Engineer: The target is the sulfur carrier protein ThiS from a Hydrogenedentes bacterium: MMTESITIIVNGESKTLAPETTLSMLLDDLGIDQQTTVALRNEEIVERAAFAQTKLEQGDTLELVAFVRGG

The starting nanobody, numbered sequentially along its chain, is: QVQLQESGGGLVQAGGSLRLSCAVSGSILNVLYMGWYRQAPGKQREFVASIGGNGSTNYRDSVKGRFTISRDNAKNTVYLQMNSLKPEDTAVYYCNALIDYDDGGDYVELYWGQGTQVTVSS

Folding the sequences together gives this model.
Amino acid sequence: MMTESITIIVNGESKTLAPETTLSMLLDDLGIDQQTTVALRNEEIVERAAFAQTKLEQGDTLELVAFVRGG
Amino acid sequence: QVQLQESGGGLVQAGGSLRLSCAVSGSILNVLYMGWYRQAPGKQREFVASIGGNGSTNYRDSVKGRFTISRDNAKNTVYLQMNSLKPEDTAVYYCNALIDYDDGGDYVELYWGQGTQVTVSS
């Protein structure tokens, strides 16, 4: 049996993750380009520079917002 | 002076429908995201539905198939069509919007509306 896991909501769907998963690691696992993504964690913006230091926790809610660059 | 204004809440019987609107006003260059959240008495505010600038939609599992989010980009207005309403949908519904000020997503701000009450009677 694996050690504890965490469950979070990502864009409305439950996902089970290893403990100590960072936002950056999650985005890589999902194949999401971090440079074109804005993230809300628990209704607060996570700055892109902080993605690698942001450890996800049990019960977190994430909204991952892709954007199209404008002129 | 970005402001969000919700409307369309009210009292409805179970099985009924309501359509919420949220309009964003002020000097706005790029609205990346608009979302609906709700807060029932004694509970934490929770995600309901969202729509991105590219039109992609997300829903909380418990509302999928019953609620539909849509957006009129020309008016910076989001709509939430709520069908097959249940008493557990009773809450204050808030909209929010993520505004991109630098076209690169490096300077964004999140704004919230004041909320509109939805009450579903059994």
């Amino acid at each position: 049996m694996m050690t504890e896991s965490i469950t979070i909501i990502v864009n409305g769907e439950s996902k089970t993750l290893a403990p100590e998963t960072t936002l950056s690691m999650l985005l890589d696992d999902l194949g999401i380009d971090q440079q074109t993504t804005v993230a809300l964690r628990n209704e607060e913006i996570v700055e892109r520079a902080a993605f690698a230091q942001t450890k996800l926790e049990q019960g977190d809610t994430l909204e991952l917002v892709a954007f199209v660059r404008g002129g | 002076q970005v402001q969000l204004q919700e409307s369309g809440g009210g009292l409805v019987q179970a099985g009924g429908s309501l359509r919420l609107s949220c309009a964003v006003s002020g000097s706005i260059l790029n609205v990346l995201y608009m979302g609906w959240y709700r807060q029932a008495p004694g509970k934490q505010r929770e995600f309901v539905a969202s729509i991105g600038g590219n039109g992609s939609t997300n829903y909380r599992d418990s509302v999928k198939g019953r609620f539909t989010i849509s957006r009129d980009n020309a008016k910076n207005t989001v709509y939430l069509q709520m069908n097959s309403l249940k008493p557990e949908d009773t809450a204050v519904y808030y909209c929010n919007a993520l505004i991109d000020y630098d076209d690169g997503g490096d300077y964004v701000e999140l704004y919230w509306g004041q909320g509109t009450q939805v009450t579903v009677s059994s």

Where does it sit?

Analyst: It covers the target's strand residues V38, L40, E63 and V65 and neighboring loops. The binder's CDR3 reaches the target's helical R48, CDR1 touches F67, and framework residues meet E13 and E43. Every structure and outcome here is a computer prediction, not a measurement. Each round alters the parent sequence, the best binder so far.

Engineer: What does N58R do in CDR2?

Analyst: The modelled interaction gets much weaker. Arginine rests against target N11, as asparagine does, but the binder loses its F47 contact with G12, S50 hydrogen bond to E63 and K64 salt bridge to E13. The longer side chain may unsettle this edge.

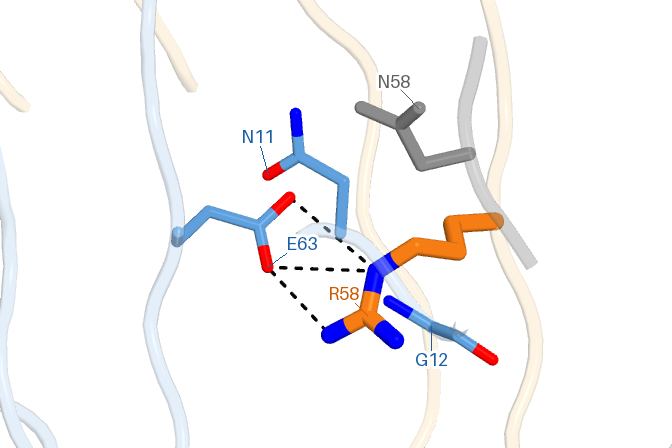
N58R near target N11, G12 and E63, with the old side chain gray, the new one orange and target residues blue. Dashes in these pictures mark polar contacts in a single prediction; a bond that most other predictions lack is treated as absent in the text.

Engineer: And G104S/G105P in CDR3?

Analyst: That pair is predicted to bind better and becomes the parent sequence. G105 offers target R48 a backbone hydrogen bond, whereas proline lies against R48 and F67. Position 104 stays marginal. Binder D100 gains contact with target F67, and D103 pairs with R69. Replacing flexible glycines may steady the loop, though neither swap can be credited alone.

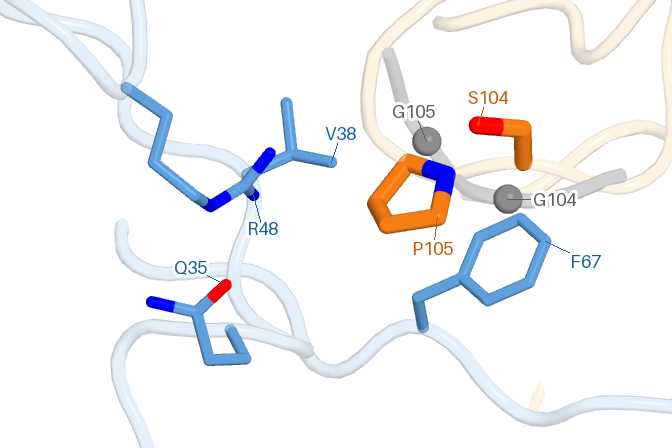
G104S/G105P with target Q35, V38, R48 and F67.

Engineer: How does N58R fare on this new parent?

Analyst: It is expected to reduce affinity. Arginine now adds a hydrogen bond to target N11's backbone and a salt bridge to E63, but binder Y33 loses its hold on L40 and its hydrogen bond to E63. The newcomer may compete for that carboxylate.

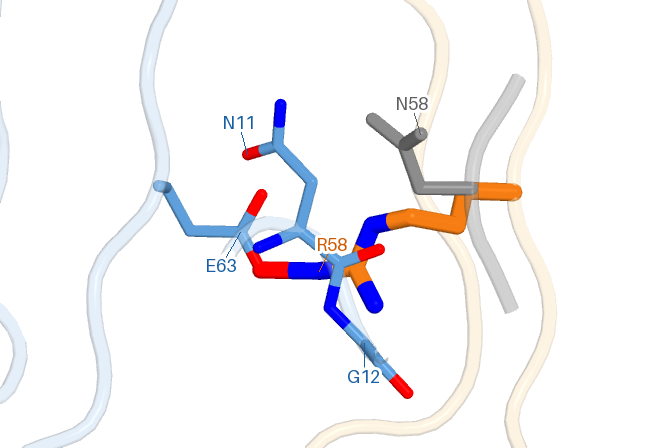
N58R beside target N11, G12 and E63.

Engineer: What about Y33L in CDR1?

Analyst: The design is predicted to bind far worse. Tyrosine spans target L40, E63 and V65 and hydrogen-bonds to E63, while leucine keeps only V65. Binder L98 also slips off L40 and V65. This position probably needs a long side chain with a polar tip for E63.

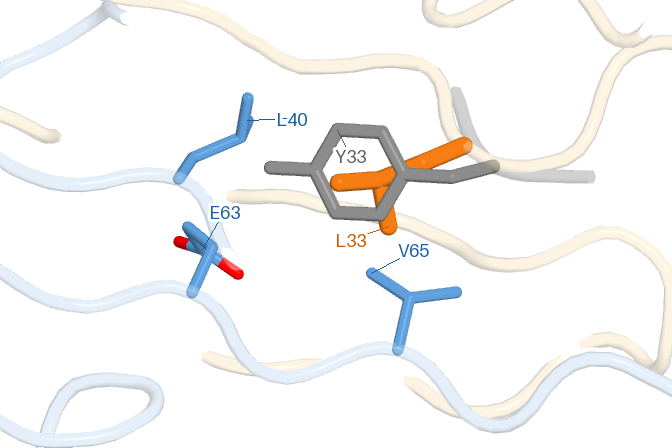
Y33L facing target L40, E63 and V65.

Engineer: Suppose CDR3 takes D106F.

Analyst: The modelled interaction weakens. Aspartate forms a salt bridge with target R48, and phenylalanine merely leans on it. Binder D100 and D102 replace D103 in pairing with target R69, but that apparently doesn't compensate for the missing charge.

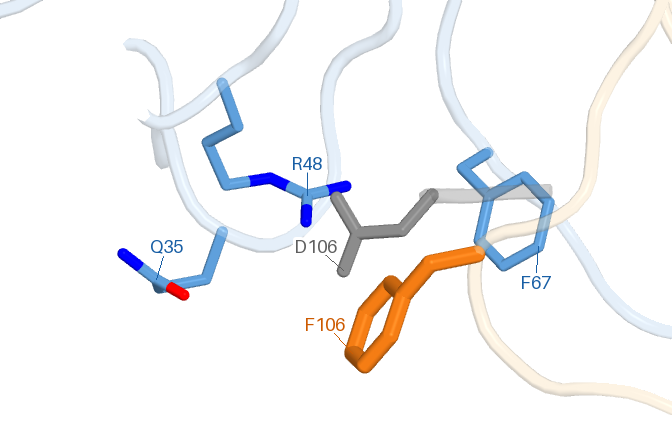
D106F near target Q35, R48 and F67.

Engineer: What happens with L29Y/N58R?

Analyst: Together they are expected to lower affinity, so both are dropped. In CDR1, tyrosine reaches target G70, where leucine has no stable partner. R58 again pairs with target E63, while binder Y33 and F47 lose interactions with it. That resembles the previous N58R round, though this pair cannot separate the effects.

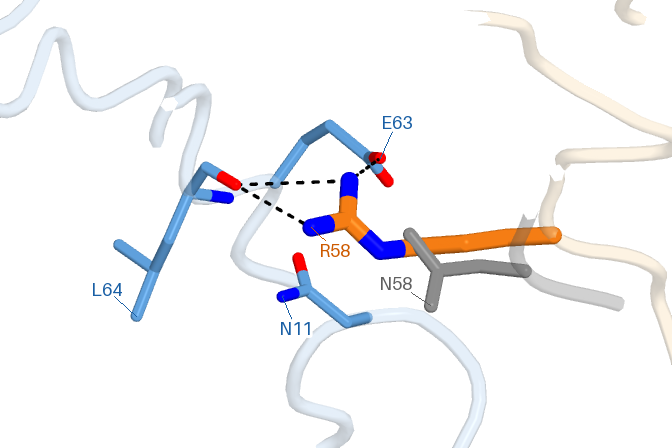
The N58R swap with target N11, E63 and L64.

Engineer: How about V108P in CDR3?

Analyst: Predicted binding is much worse. Both residues touch target V38, but the binder's Y33 hydrogen bond to E63, L98 contact with L40 and D103 salt bridge to R69 disappear. Proline's constrained backbone may distort the loop here.

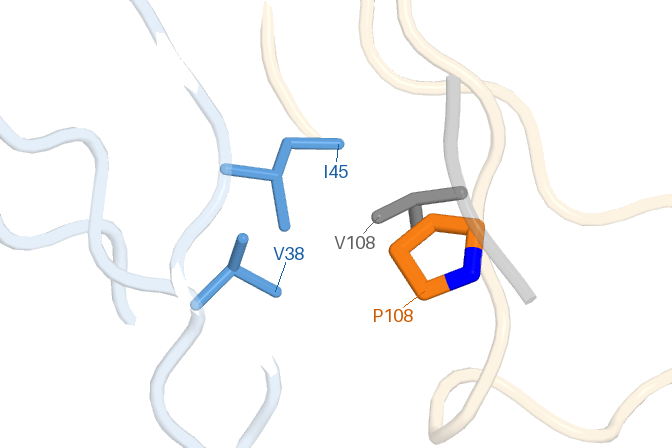
V108P next to target V38 and I45.

Engineer: What does N54M bring to CDR2?

Analyst: A weaker modelled interaction. Asparagine only grazes target A66 and V68, and methionine settles against V68. That looks like a reasonable hydrophobic match, so the contacts don't explain the decline.

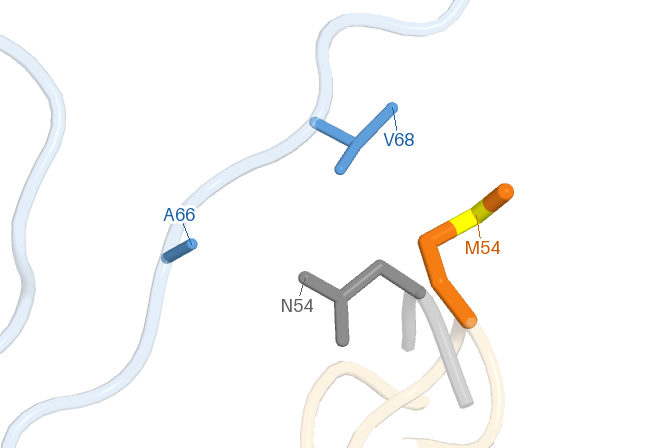
N54M beside target A66 and V68.

Engineer: And L98S/S104R, both in CDR3?

Analyst: The pair is expected to reduce affinity sharply, and no reliable docked arrangement emerges. In the parent, L98 nestles among target V38, L40, I45 and V65, while S104 just brushes F67. A small polar serine plausibly leaves that hydrophobic patch unfilled, but the arginine could also contribute.

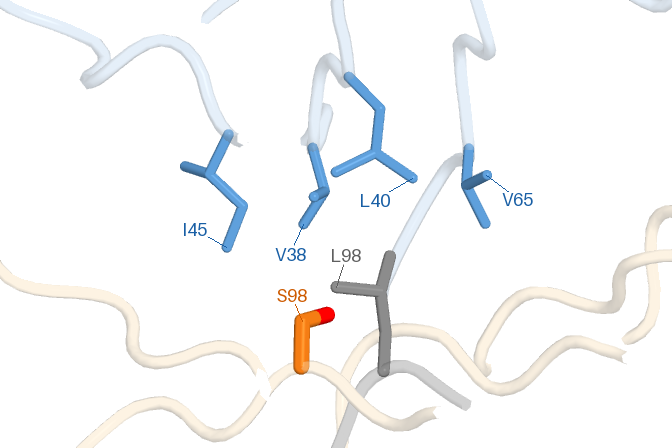
The L98S swap with target V38, L40, I45 and V65.

Engineer: What comes of L32R in CDR1?

Analyst: It is predicted to bind worse. Arginine retains leucine's contact with target F67, but binder L98 leaves L40 and D103 loses its salt bridge to R69. A neutral hydrophobic residue may suit this spot better.

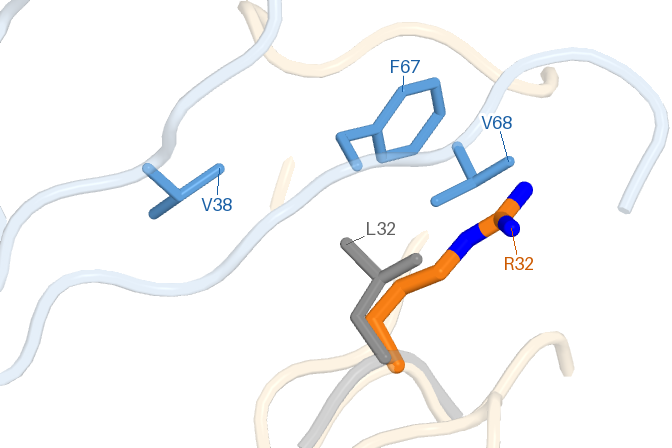
L32R near target V38, F67 and V68.

Engineer: What about Y33L/Y59W?

Analyst: The modelled interaction gets far weaker. L33 again keeps target V65 while giving up L40 and E63. In CDR2, position 59 hardly reaches target G12 with either ring. Y33L alone causes a large predicted drop, and tryptophan offers no rescue.

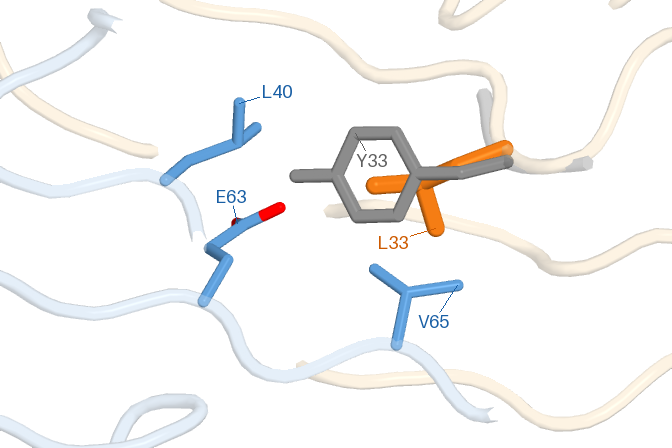
The Y33L swap with target L40, E63 and V65.

Engineer: And L29Y by itself?

Analyst: This swap is expected to enhance affinity, and it joins the parent sequence. Unlike leucine, tyrosine lies against target G70, and binder N30 gains a hydrogen bond to the V68 backbone. A flat ring probably suits the exposed backbone of this glycine-ended tail. That points to N58R as the liability in their earlier pairing.

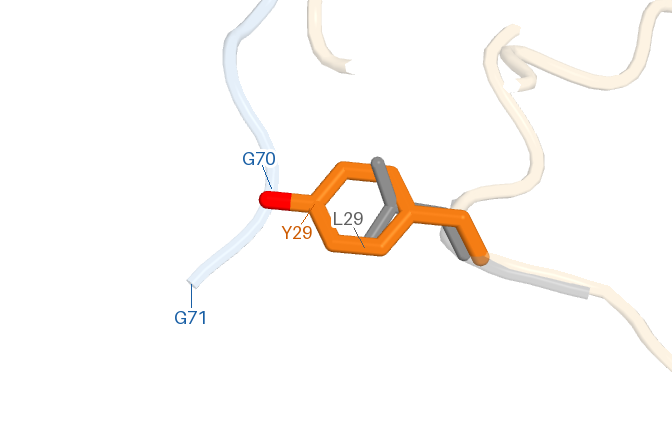
L29Y alongside target G70 and G71.

Engineer: What does D103G do in CDR3?

Analyst: The design is predicted to bind much worse. Aspartate forms a salt bridge with target R69 and a hydrogen bond to the G70 backbone, whereas glycine only skims F67. Binder Y29 also loses G70, suggesting that D103 helps position the target's tail.

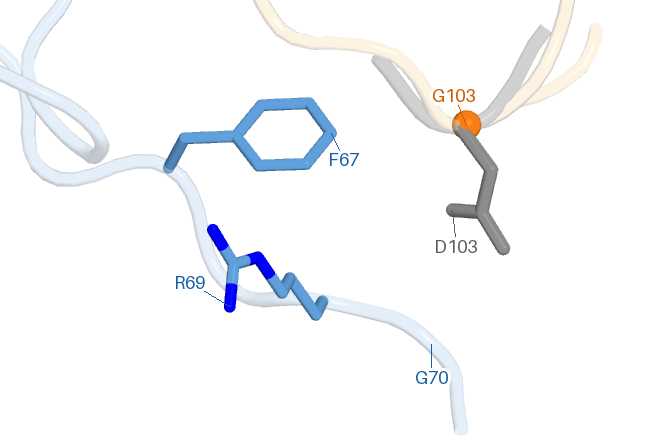
D103G near target F67, R69 and G70.

Engineer: How does Y33R turn out?

Analyst: The modelled interaction gets stronger, and R33 is carried forward. Arginine keeps target V65 and replaces the hydrogen bond to E63 with a salt bridge. Binder Y37 now hydrogen-bonds to E63 in place of S50, and D61 bonds backbone to backbone with G12. These gains seem to outweigh less contact with target L40 and the loss of the binder's D103 salt bridge. Unlike leucine, arginine has a tip that complements E63.

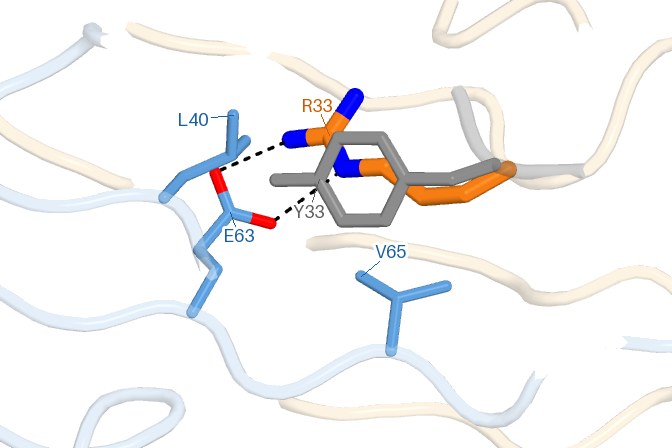
Y33R facing target L40, E63 and V65.

Engineer: And Y59T in CDR2?

Analyst: Predicted binding is essentially unchanged, so the parent keeps tyrosine. Both residues sit at the fringe of target N11 and G12, which probably leaves little to gain or lose.

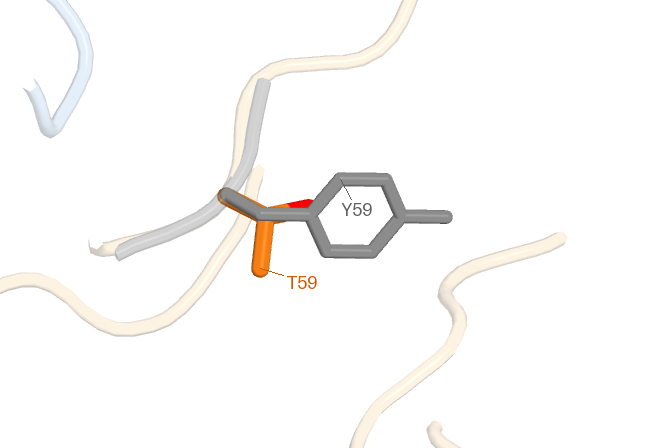
Y59T, with no target residue close enough to be drawn.

Engineer: What about P105W in CDR3?

Analyst: It is expected to reduce affinity. Proline touches target R48 and F67, and in this parent its backbone hydrogen-bonds to R48. Tryptophan keeps only F67, and binder N30 loses G70. A compact ring appears to fit better than a bulky one.

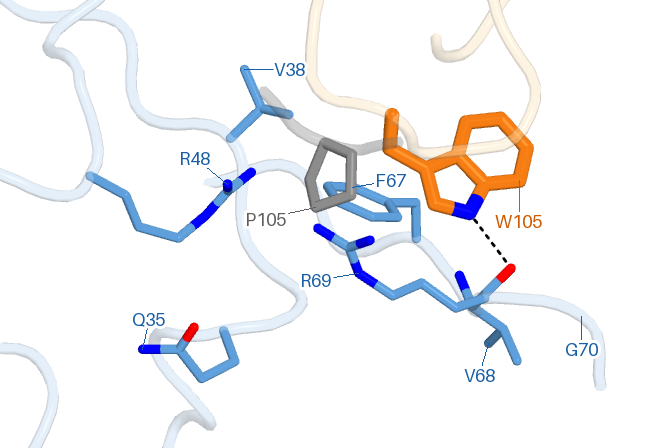
P105W with target Q35, V38, R48 and F67 through G70.

Engineer: What happens with N58L?

Analyst: A far weaker modelled interaction results. Leucine still meets target N11, but binder Y37 loses packing against E63 and V108 leaves I45, even as S50 regains its hydrogen bond to E63. Since arginine also fares poorly, this site may prefer a small, neutral polar residue.

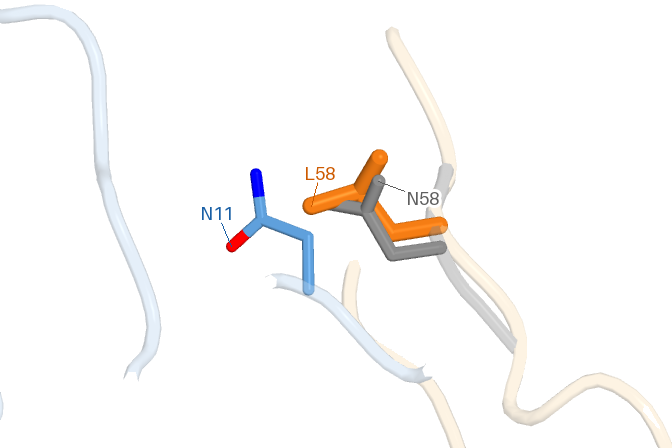
N58L beside target N11.

Engineer: And Y29E/S50R?

Analyst: That pair is predicted to bind far worse. Glutamate gives up tyrosine's contact with target G70 and its hydrogen bond to the G71 backbone, and binder N30 also lets go of the tail. In CDR2, arginine replaces a marginal serine, pairing with target E63 and bonding to the L64 backbone, while binder Y37 loses packing on E63. Tail release or crowding could be responsible, and the swaps can't be separated.

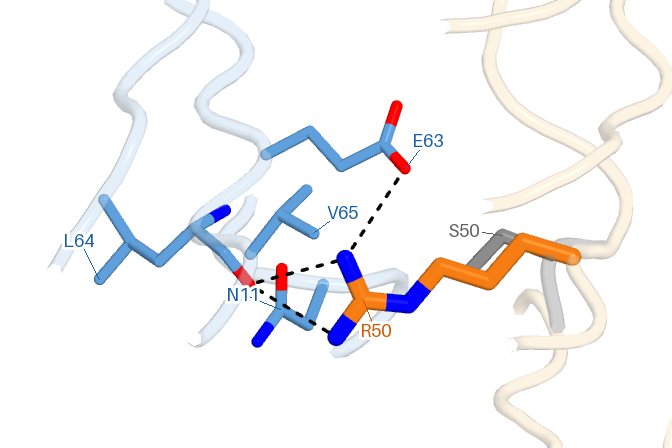
The S50R swap with target N11, E63, L64 and V65.

Engineer: Which design comes out best overall?

Analyst: The one carrying L29Y/Y33R/G104S/G105P, which has a confidently modelled interface and is predicted to bind far better than the start: QVQLQESGGGLVQAGGSLRLSCAVSGSIYNVLRMGWYRQAPGKQREFVASIGGNGSTNYRDSVKGRFTISRDNAKNTVYLQMNSLKPEDTAVYYCNALIDYDDSPDYVELYWGQGTQVTVSS

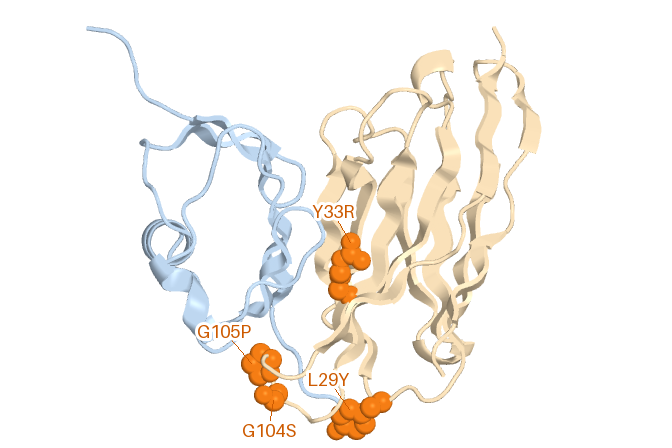
The final complex, with the target pale blue, the binder pale orange and side chains that differ from the start as orange spheres.

Engineer: So what does this target want from a binder?

Analyst: The predictions favor hydrophobic cover for the target's V38, L40, I45 and V65, supplied by binder L98, V108 and L110, with L32 and a compact P105 against target F67. They also favor well-placed charges: binder R33 for target E63, and D106 for R48. The framework's R45 and K64 pair with target E43 and E13, though neither is varied. The target's tail appears to want an aromatic residue at binder position 29 and hydrogen bonds to its backbone from N30 and D103.

They disfavor replacing the binder's small polar N58 with arginine or leucine, stripping the polar tip from 33, removing the aspartates at 103 or 106, or introducing proline at 108, tryptophan at 105, arginine at 32 or methionine at 54. A new salt bridge is not enough by itself: around target E63, its predicted value seems to depend on where it comes from and which contacts it displaces.